# Reading a nanobody's interface with a PRD domain

The target was a PRD domain-containing protein from Bacillales, and the sequence used may represent just one domain of it. Its binding site was mostly helical, with some loop residues alongside.

Target sequence: MEGKVQELYRKSENYELCVEVMQFTENLLRQEHIQTTDAQKLSLLSHLSAMVYRSTHKERIEPIDKHLFQEVSKQSIEMAEKVCNRLTDLHEDEKYLLSIHFETAKMKD

Starting nanobody (VHH), 123 residues: EVQLVESGGGLVQPGGSLRLSCAASGFTISDYLMSWVRQAPGKGLEWIGTISLAGLKIYNPSLKSLVTISRDNSKNTLYLQMNSLRAEDTATYYCAARLGVPLEGGFVPDAYWGQGTTVTVSS

Co-folded model of the target and the binder:
Amino acid sequence: MEGKVQELYRKSENYELCVEVMQFTENLLRQEHIQTTDAQKLSLLSHLSAMVYRSTHKERIEPIDKHLFQEVSKQSIEMAEKVCNRLTDLHEDEKYLLSIHFETAKMKD
Amino acid sequence: EVQLVESGGGLVQPGGSLRLSCAASGFTISDYLMSWVRQAPGKGLEWIGTISLAGLKIYNPSLKSLVTISRDNSKNTLYLQMNSLRAEDTATYYCAARLGVPLEGGFVPDAYWGQGTTVTVSS
């Protein structure tokens, strides 16, 4: 729903940056030939909105047990790292949380 | 009406196995991050694992060897297989869904929550 997308951009509390990060991410998916469903795109945007919020407000996540992500491909983590590098003041473990979205998009349902 | 209903709980002997079910209605479970969470008597919530929209599974490392999460999209049902059960696995087990919103700094779902099914591990 278009209204939900607008809500998520606003919740980031930096609307323009969130739009730019989402566009960067969609370009990266295209470059890697990864298709996403509408549900996956909405879930991804929700996560990106929260990341932009945390970056803007300097609110770091707690450190993450990296063993949780041992089955996530190197490609998905590297894509996530590129997206995280578009933002400042993020915990280095943000890439692991975001990588779930890229790994999910690579999988057939 | 959105609803999550857990079932399959009961009394089981130590070393035994159970499969819990979580039937969803009013939404499609493959559009959400679906999780199992448990609460032992007098304890806080303990995340068990999560299955992503396309089936990526992530487990609590301390429980990974004991549990398997699965789903049947045609039945709109989430499952938790538990093996080698111990007395400390006695708890109420809940399933939960996020409305397409990813996990933000944690594993606890924030959208829909079932009423729970109770598992008692006792001889």

Structures and outcomes alike were computed, not measured, with each change judged by how well its predicted interface fared. Residues are numbered sequentially along each chain, not by an antibody scheme.

At the start, the binder's CDR2 loop lay against target Ala39, Gln40 and the stretch from Ile100 to Met107. CDR1 also touched target Ala39, while framework residues Trp47 and Pro61 rested on target Leu68.

## CDR2 and CDR3 along the target's helices

Ala54Ile in CDR2 versus the starting design: a large predicted advantage to the starting design. The small alanine had nestled against target Thr104 and Met107, whereas the mutant could not be placed reliably on the target. A branched side chain may have been too bulky there, though without a trustworthy pose that remained a guess.

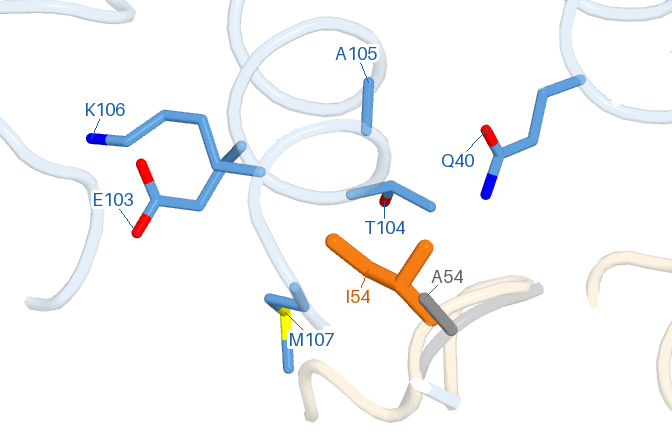
Ala54Ile laid onto the earlier pose, with the old side chain gray, the new one orange and target residues, including Thr104 and Met107, blue. These views use one predicted model apiece and draw its polar contacts as dashes; the discussion ignores those that don't recur across predictions.

As I read the prediction, Gly105Leu in CDR3 was a large gain for binding over the starting design. Glycine had made no lasting contact, while leucine reached target Leu97. A side chain here may have both added contact surface and restrained a loop that glycine left flexible. This mutant became the best design so far.

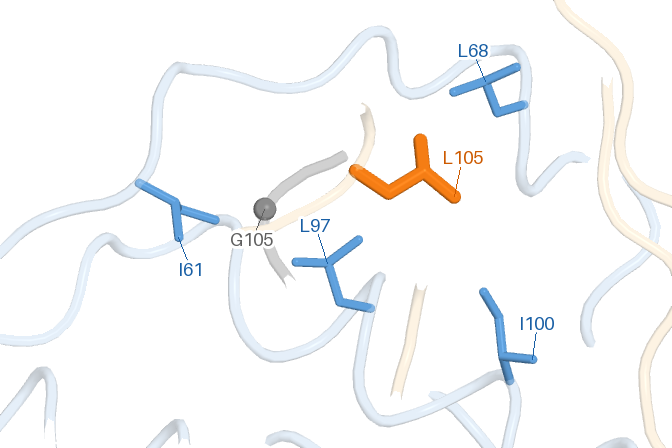
Gly105Leu with target Ile61, Leu68, Leu97 and Ile100.

The note beside Val101Glu, also in CDR3, read: probably a better binder, by prediction. Valine had touched target His47 and Leu97, with a backbone hydrogen bond to the histidine. Glutamate lay along target His47 and Ala50 and formed a salt bridge with Arg54, a charge pairing that plausibly drove the gain. Nearby, binder Gly100 picked up a backbone bond to target His47, and binder Leu105 reached target Ile61. The change was carried forward with Gly105Leu.

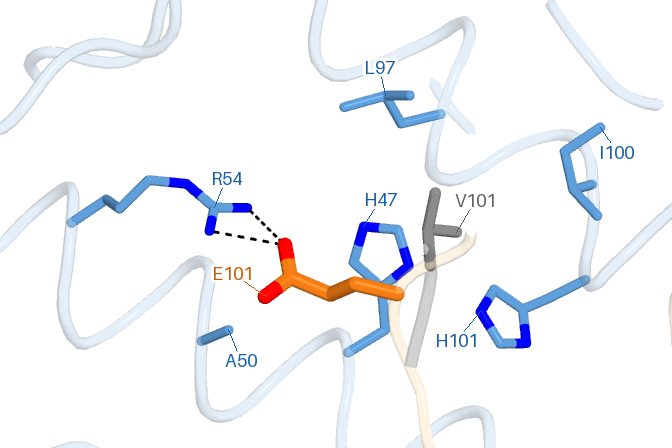
Val101Glu with target residues including His47, Ala50 and Arg54.

Relative to the best design so far, Ala54Pro made the nanobody a far poorer predicted binder. This CDR2 position traded target Thr104 for Met107, and its neighbours moved too: binder Ser52 stopped nestling against target Thr104, and binder Leu53 left target Ala39. Proline's ring restricts the backbone, so it may have bent the loop out of register.

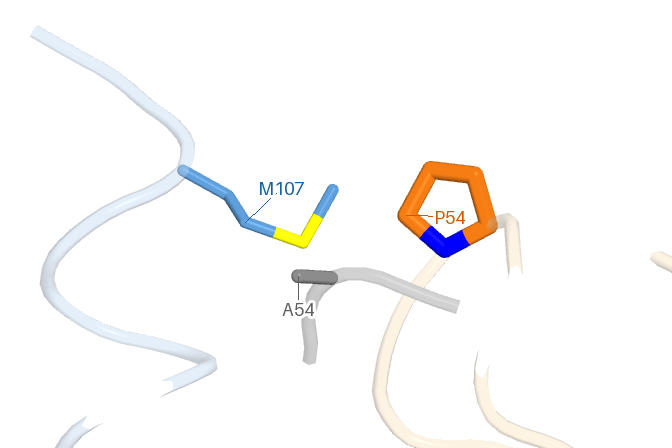
Ala54Pro near target Met107, with the old binder laid onto the new pose.

The Gly100Glu change in CDR3 seemed to hurt predicted binding badly. Glycine's backbone had hydrogen-bonded to target His47 and His101. Glutamate leaned on target Ser46 and His47 and bonded to the serine, but the backbone bonds to the histidines disappeared. Having no side chain probably let the main chain come close enough to make them.

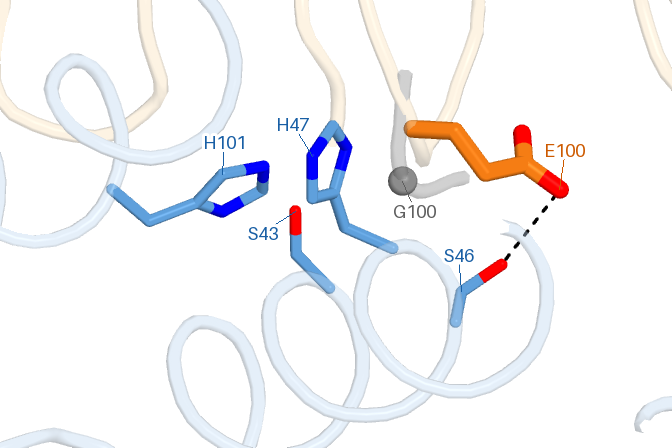
Gly100Glu with target Ser43, Ser46, His47 and His101.

## CDR2 between target Ala39 and Thr104

Consider Ser52Leu: against the best design so far, predicted affinity fell sharply. Serine had sat against target Thr104 and hydrogen-bonded to it. Leucine still touched the threonine and added target Ile100, but it had no hydroxyl for the bond, and binder Leu56 lost its own hold on Ile100. The extra hydrophobic bulk was apparently a poor trade for a well-placed polar group.

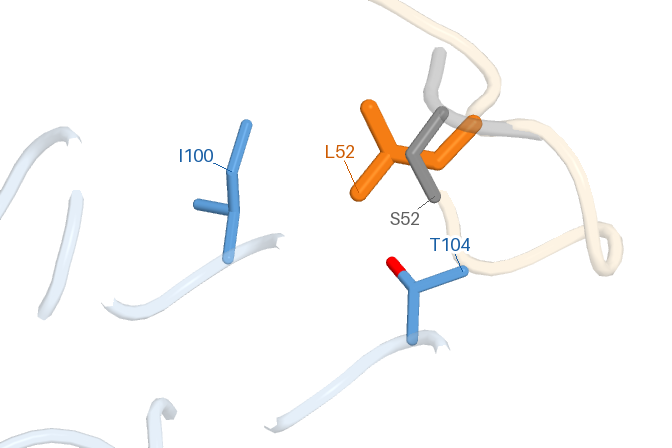
Ser52Leu with target Ile100 and Thr104.

Leu53Gln versus the best design so far was a tie in predicted binding. Leucine had spread across target Ala39, Gln40 and Ser43, while glutamine's amide made a hydrogen bond to Ser43 instead. On this partly polar patch, one kind of interaction may have paid for the other. Leucine stayed.

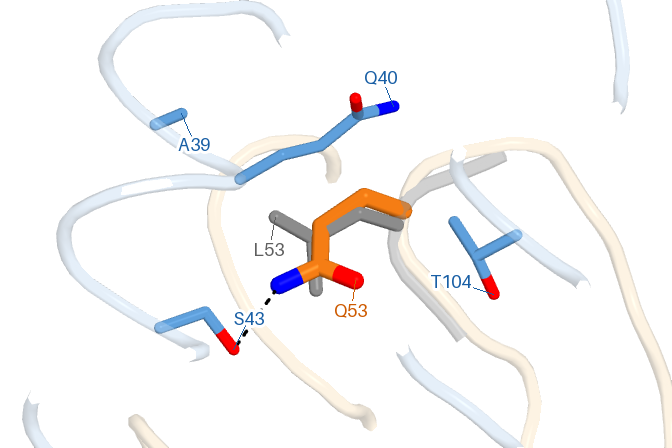
Leu53Gln with target Ala39, Gln40, Ser43 and Thr104.

To my eye, Leu53Pro was a heavy loss for modelled binding. Where leucine had covered target Ala39, Gln40 and Ser43, the mutant gave no dependable pose to inspect. Since glutamine had been tolerated, the likelier trouble was proline's constraint on the CDR2 backbone, more than the absence of leucine.

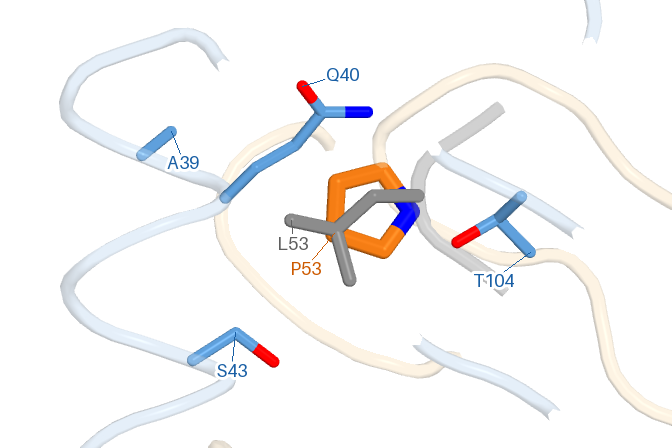
Leu53Pro with target Ala39, Gln40, Ser43 and Thr104.

## Across the two loops and their flanks

The annotation for Leu105Glu in CDR3 read: probably neutral for predicted binding. Leucine had touched target Ile61 and Leu97, and glutamate kept only Ile61. The earlier gain at this position therefore seemed not to require the Leu97 contact or a fully hydrophobic residue. Glutamate's carbon stem may have served well enough, but leucine was retained.

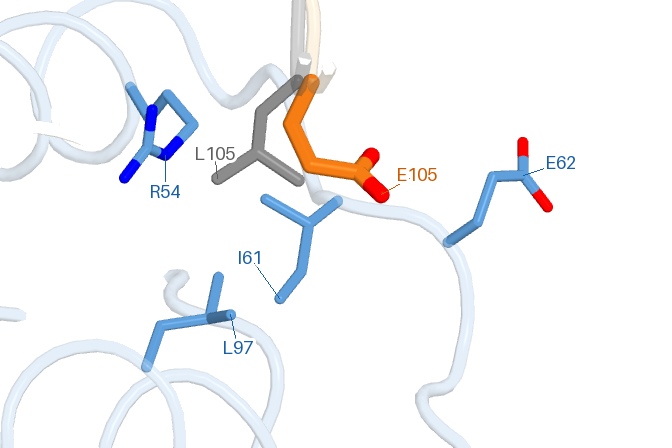
Leu105Glu with target Arg54, Ile61, Glu62 and Leu97.

Compared with the best design so far, Ala54Tyr in CDR2 plus Gly100His in CDR3 produced a much poorer predicted binder. Alanine had rested on target Thr104, and glycine had bonded to target His47 and His101. With rings at both positions, no credible pose emerged. Crowding was plausible at either site, since each had already fared badly with larger residues, but the blame could not be divided.

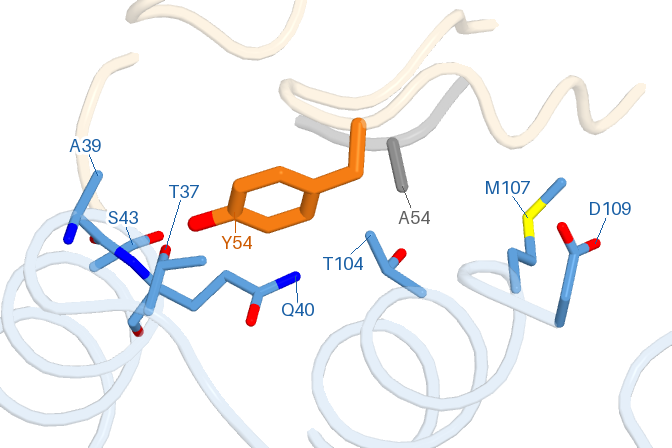
Ala54Tyr with target residues including Gln40, Thr104 and Met107.

Pairing Gly55Leu with Tyr59Phe in CDR2 appeared to do serious harm in the prediction. Glycine had only grazed target Met107, and tyrosine target Leu68. Afterwards, leucine brushed target Glu71 and phenylalanine had no consistent partner. The binder also shifted, pulling its Trp47 off target Leu68 and its Leu53 off target Ala39. One or both original residues may have supported the loop's shape despite contributing little direct contact.

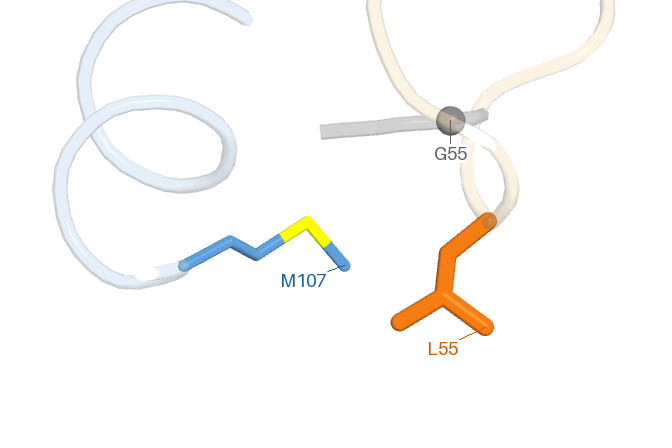
Gly55Leu near target Met107, with the old binder laid onto the new pose.

Take Ile58Phe in CDR2 together with Asp110Lys in CDR3: expected affinity dropped far below that of the best design so far. Phenylalanine kept isoleucine's contact with target Ile100 and added Phe69. Aspartate, though close to the like-charged target Glu7, had formed salt bridges with target Lys4 and Lys11, and lysine found no stable partner. The charge reversal was a natural suspect, but neither change was tested alone.

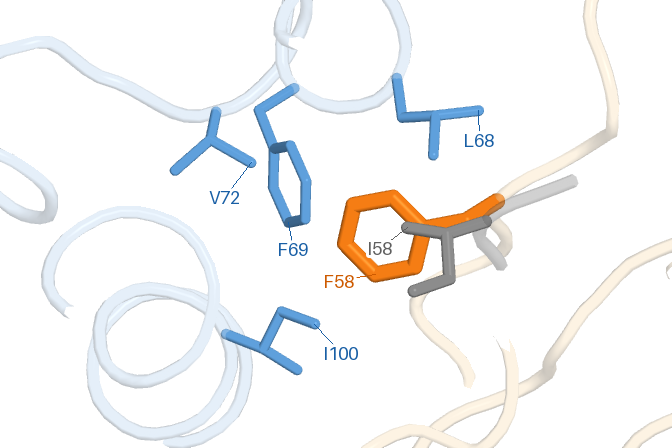
Ile58Phe with target Leu68, Phe69, Val72 and Ile100.

Arg98Ala plus Glu104Leu, both in CDR3, versus the best design so far: predicted advantage to the mutant. Binder position 98 made no persistent contact before or after. Glutamate at 104 had made none either, but leucine settled among target Ile64, Phe69 and Leu97. Elsewhere, framework Lys64 of the binder gained a salt bridge with target Glu71, while binder Leu99 gave up some packing. Covering the hydrophobic patch was an appealing explanation, although this pair could not apportion the credit. Both changes were carried forward.

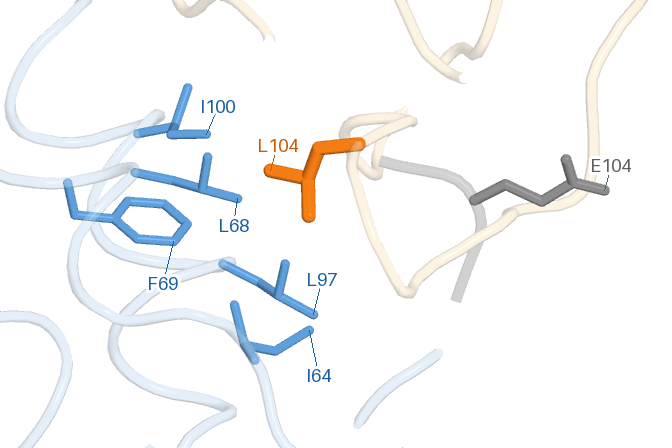
Glu104Leu with target residues including Ile64, Phe69 and Leu97, with the old binder laid onto the new pose.

## CDR1 and neighbouring CDR2

The way I saw it, Asp31Tyr in CDR1 with Ser52Val in CDR2 was a loss for predicted binding. Tyrosine touched target Ala39, just as aspartate had. Valine met target Ile100 and Thr104 but lacked serine's hydrogen bond to the threonine, and binder Ile58 slipped off target Leu68 and Phe69. The resemblance to Ser52Leu pointed toward the missing hydroxyl, without proving it responsible.

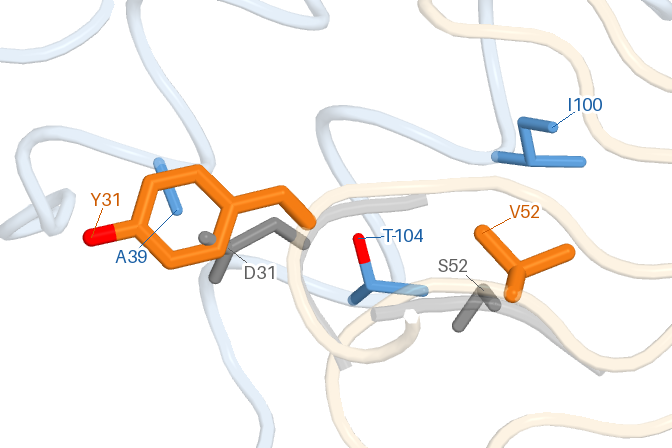
Ser52Val and Asp31Tyr with target Ala39, Ile100 and Thr104.

For Asp31Trp alone, the computed verdict was: probably a neutral change. Tryptophan extended the contact from target Ala39 to Asp38 and Leu42, yet the wider footprint brought no clear benefit, and aspartate stayed. Tolerance of so large a ring cast further suspicion on Ser52Val in the preceding pair.

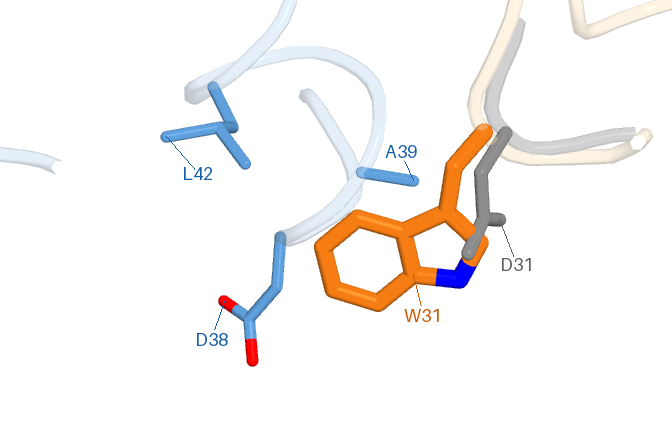
Asp31Trp with target Asp38, Ala39 and Leu42.

## Around target Phe69 and His47

Relative to the best design so far, Leu105Ile with Gly106Met in CDR3 gave a poorer predicted binder. By this stage, leucine only skimmed target Ile64 and Leu68, and glycine target Glu62 and Ile64. Neither replacement held a contact, and neighbouring binder Leu104 lost target Ile64 and Phe69. Either change might have reshaped the loop enough to draw that leucine away.

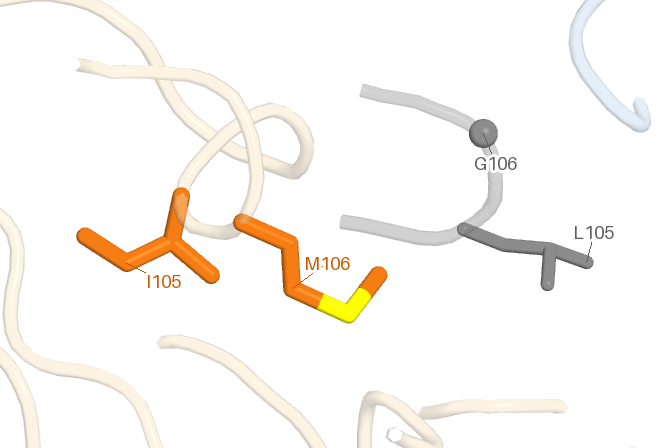
Leu105Ile and Gly106Met, with the old binder laid onto the new pose and no target residue near enough to draw.

The Leu104Ala change in CDR3 seemed to hurt modelled binding. Alanine kept none of leucine's contacts with target Ile64, Phe69 and Leu97, and binder Phe107 also came off target Ile61 and Leu97. This single change showed that the leucine side chain mattered to the prediction, presumably because a methyl group could not span the patch. It left open whether Arg98Ala had helped too.

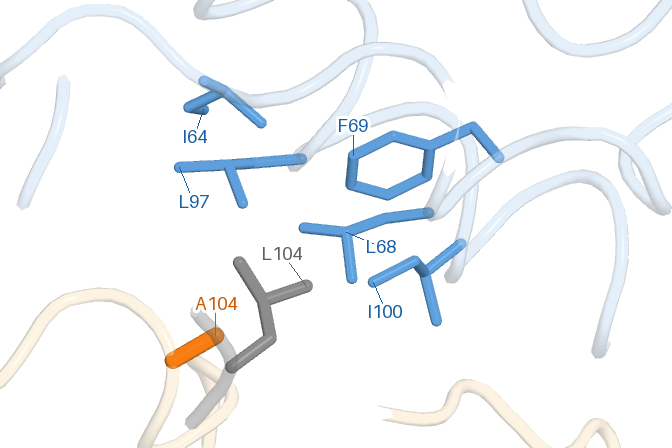
Leu104Ala with target Ile64, Leu68, Phe69, Leu97 and Ile100.

Consider Gly100Val in CDR3: computed affinity ended up far lower than for the best design so far. Valine pressed on target Ser46 and His47 in place of glycine's backbone bonds to His47 and His101, and binder Glu101 lost its seat on target His47 and Ala50. Charged and hydrophobic replacements had now fared alike, suggesting that there was little room for a side chain.

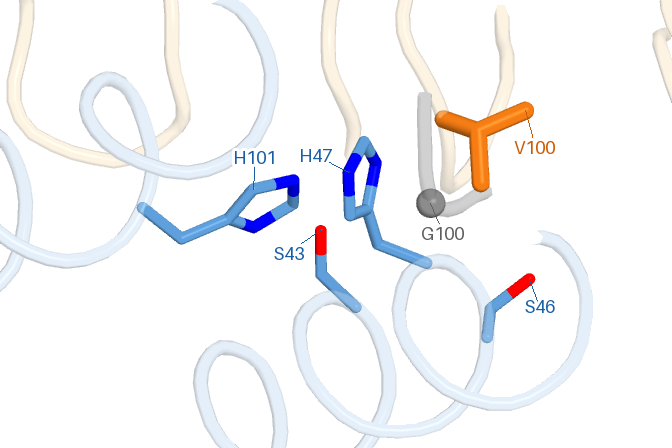
Gly100Val with target Ser43, Ser46, His47 and His101.

Ile58Val in CDR2 against the best design so far came out as a predicted draw. Isoleucine had touched target Leu68, Phe69 and Ile100, while the shorter valine kept only Leu68. The contacts did not explain why that cost so little. Isoleucine was kept.

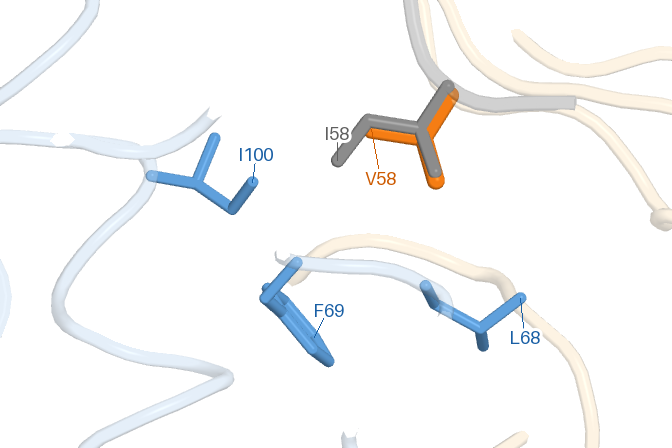
Ile58Val with target Leu68, Phe69 and Ile100.

## The whole interface

The best design overall carried Arg98Ala, Val101Glu, Glu104Leu and Gly105Leu, all in CDR3. It ranked far above the start in predicted binding, and its interface was modelled with confidence.

Final sequence: EVQLVESGGGLVQPGGSLRLSCAASGFTISDYLMSWVRQAPGKGLEWIGTISLAGLKIYNPSLKSLVTISRDNSKNTLYLQMNSLRAEDTATYYCAAALGEPLLLGFVPDAYWGQGTTVTVSS

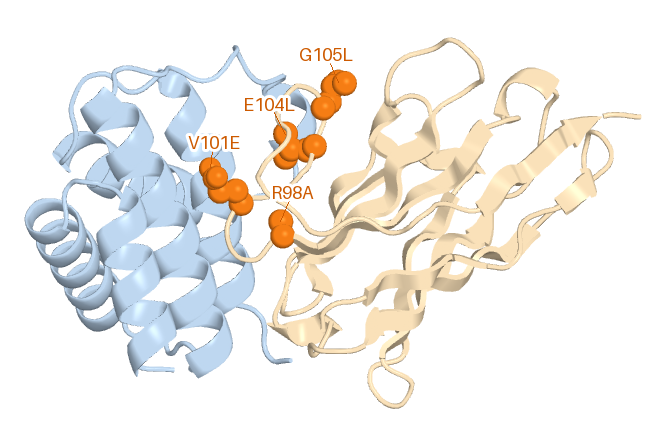
The whole final complex, with the target pale blue, the binder pale orange and side chains that differ from the start as orange spheres.

So what did this target want from a binder? In CDR3, the predictions favored glycine at 100, whose backbone met target His47 and His101, followed by glutamate at 101 within reach of target Arg54. They favored a sizeable hydrophobic side chain at binder position 104, where leucine covered target Ile64, Phe69 and Leu97. At binder position 105, leucine far outdid glycine, although glutamate served about equally when tested.

In CDR2, the predictions favored small residues facing target Thor104: a hydrogen-bonding serine at 52 and alanine at 54. The binder had more latitude elsewhere, accepting leucine or glutamine at 53, isoleucine or valine at 58, and aspartate or tryptophan at 31 in CDR1.

The binder changes to avoid, by these predictions, were proline at 53 or 54, larger hydrophobic residues at 52 or 54, and a side chain at 100. Replacing binder Gly55, Tyr59 or Gly106, or reversing the charge of Asp110, also looked risky, although that evidence came only from paired changes.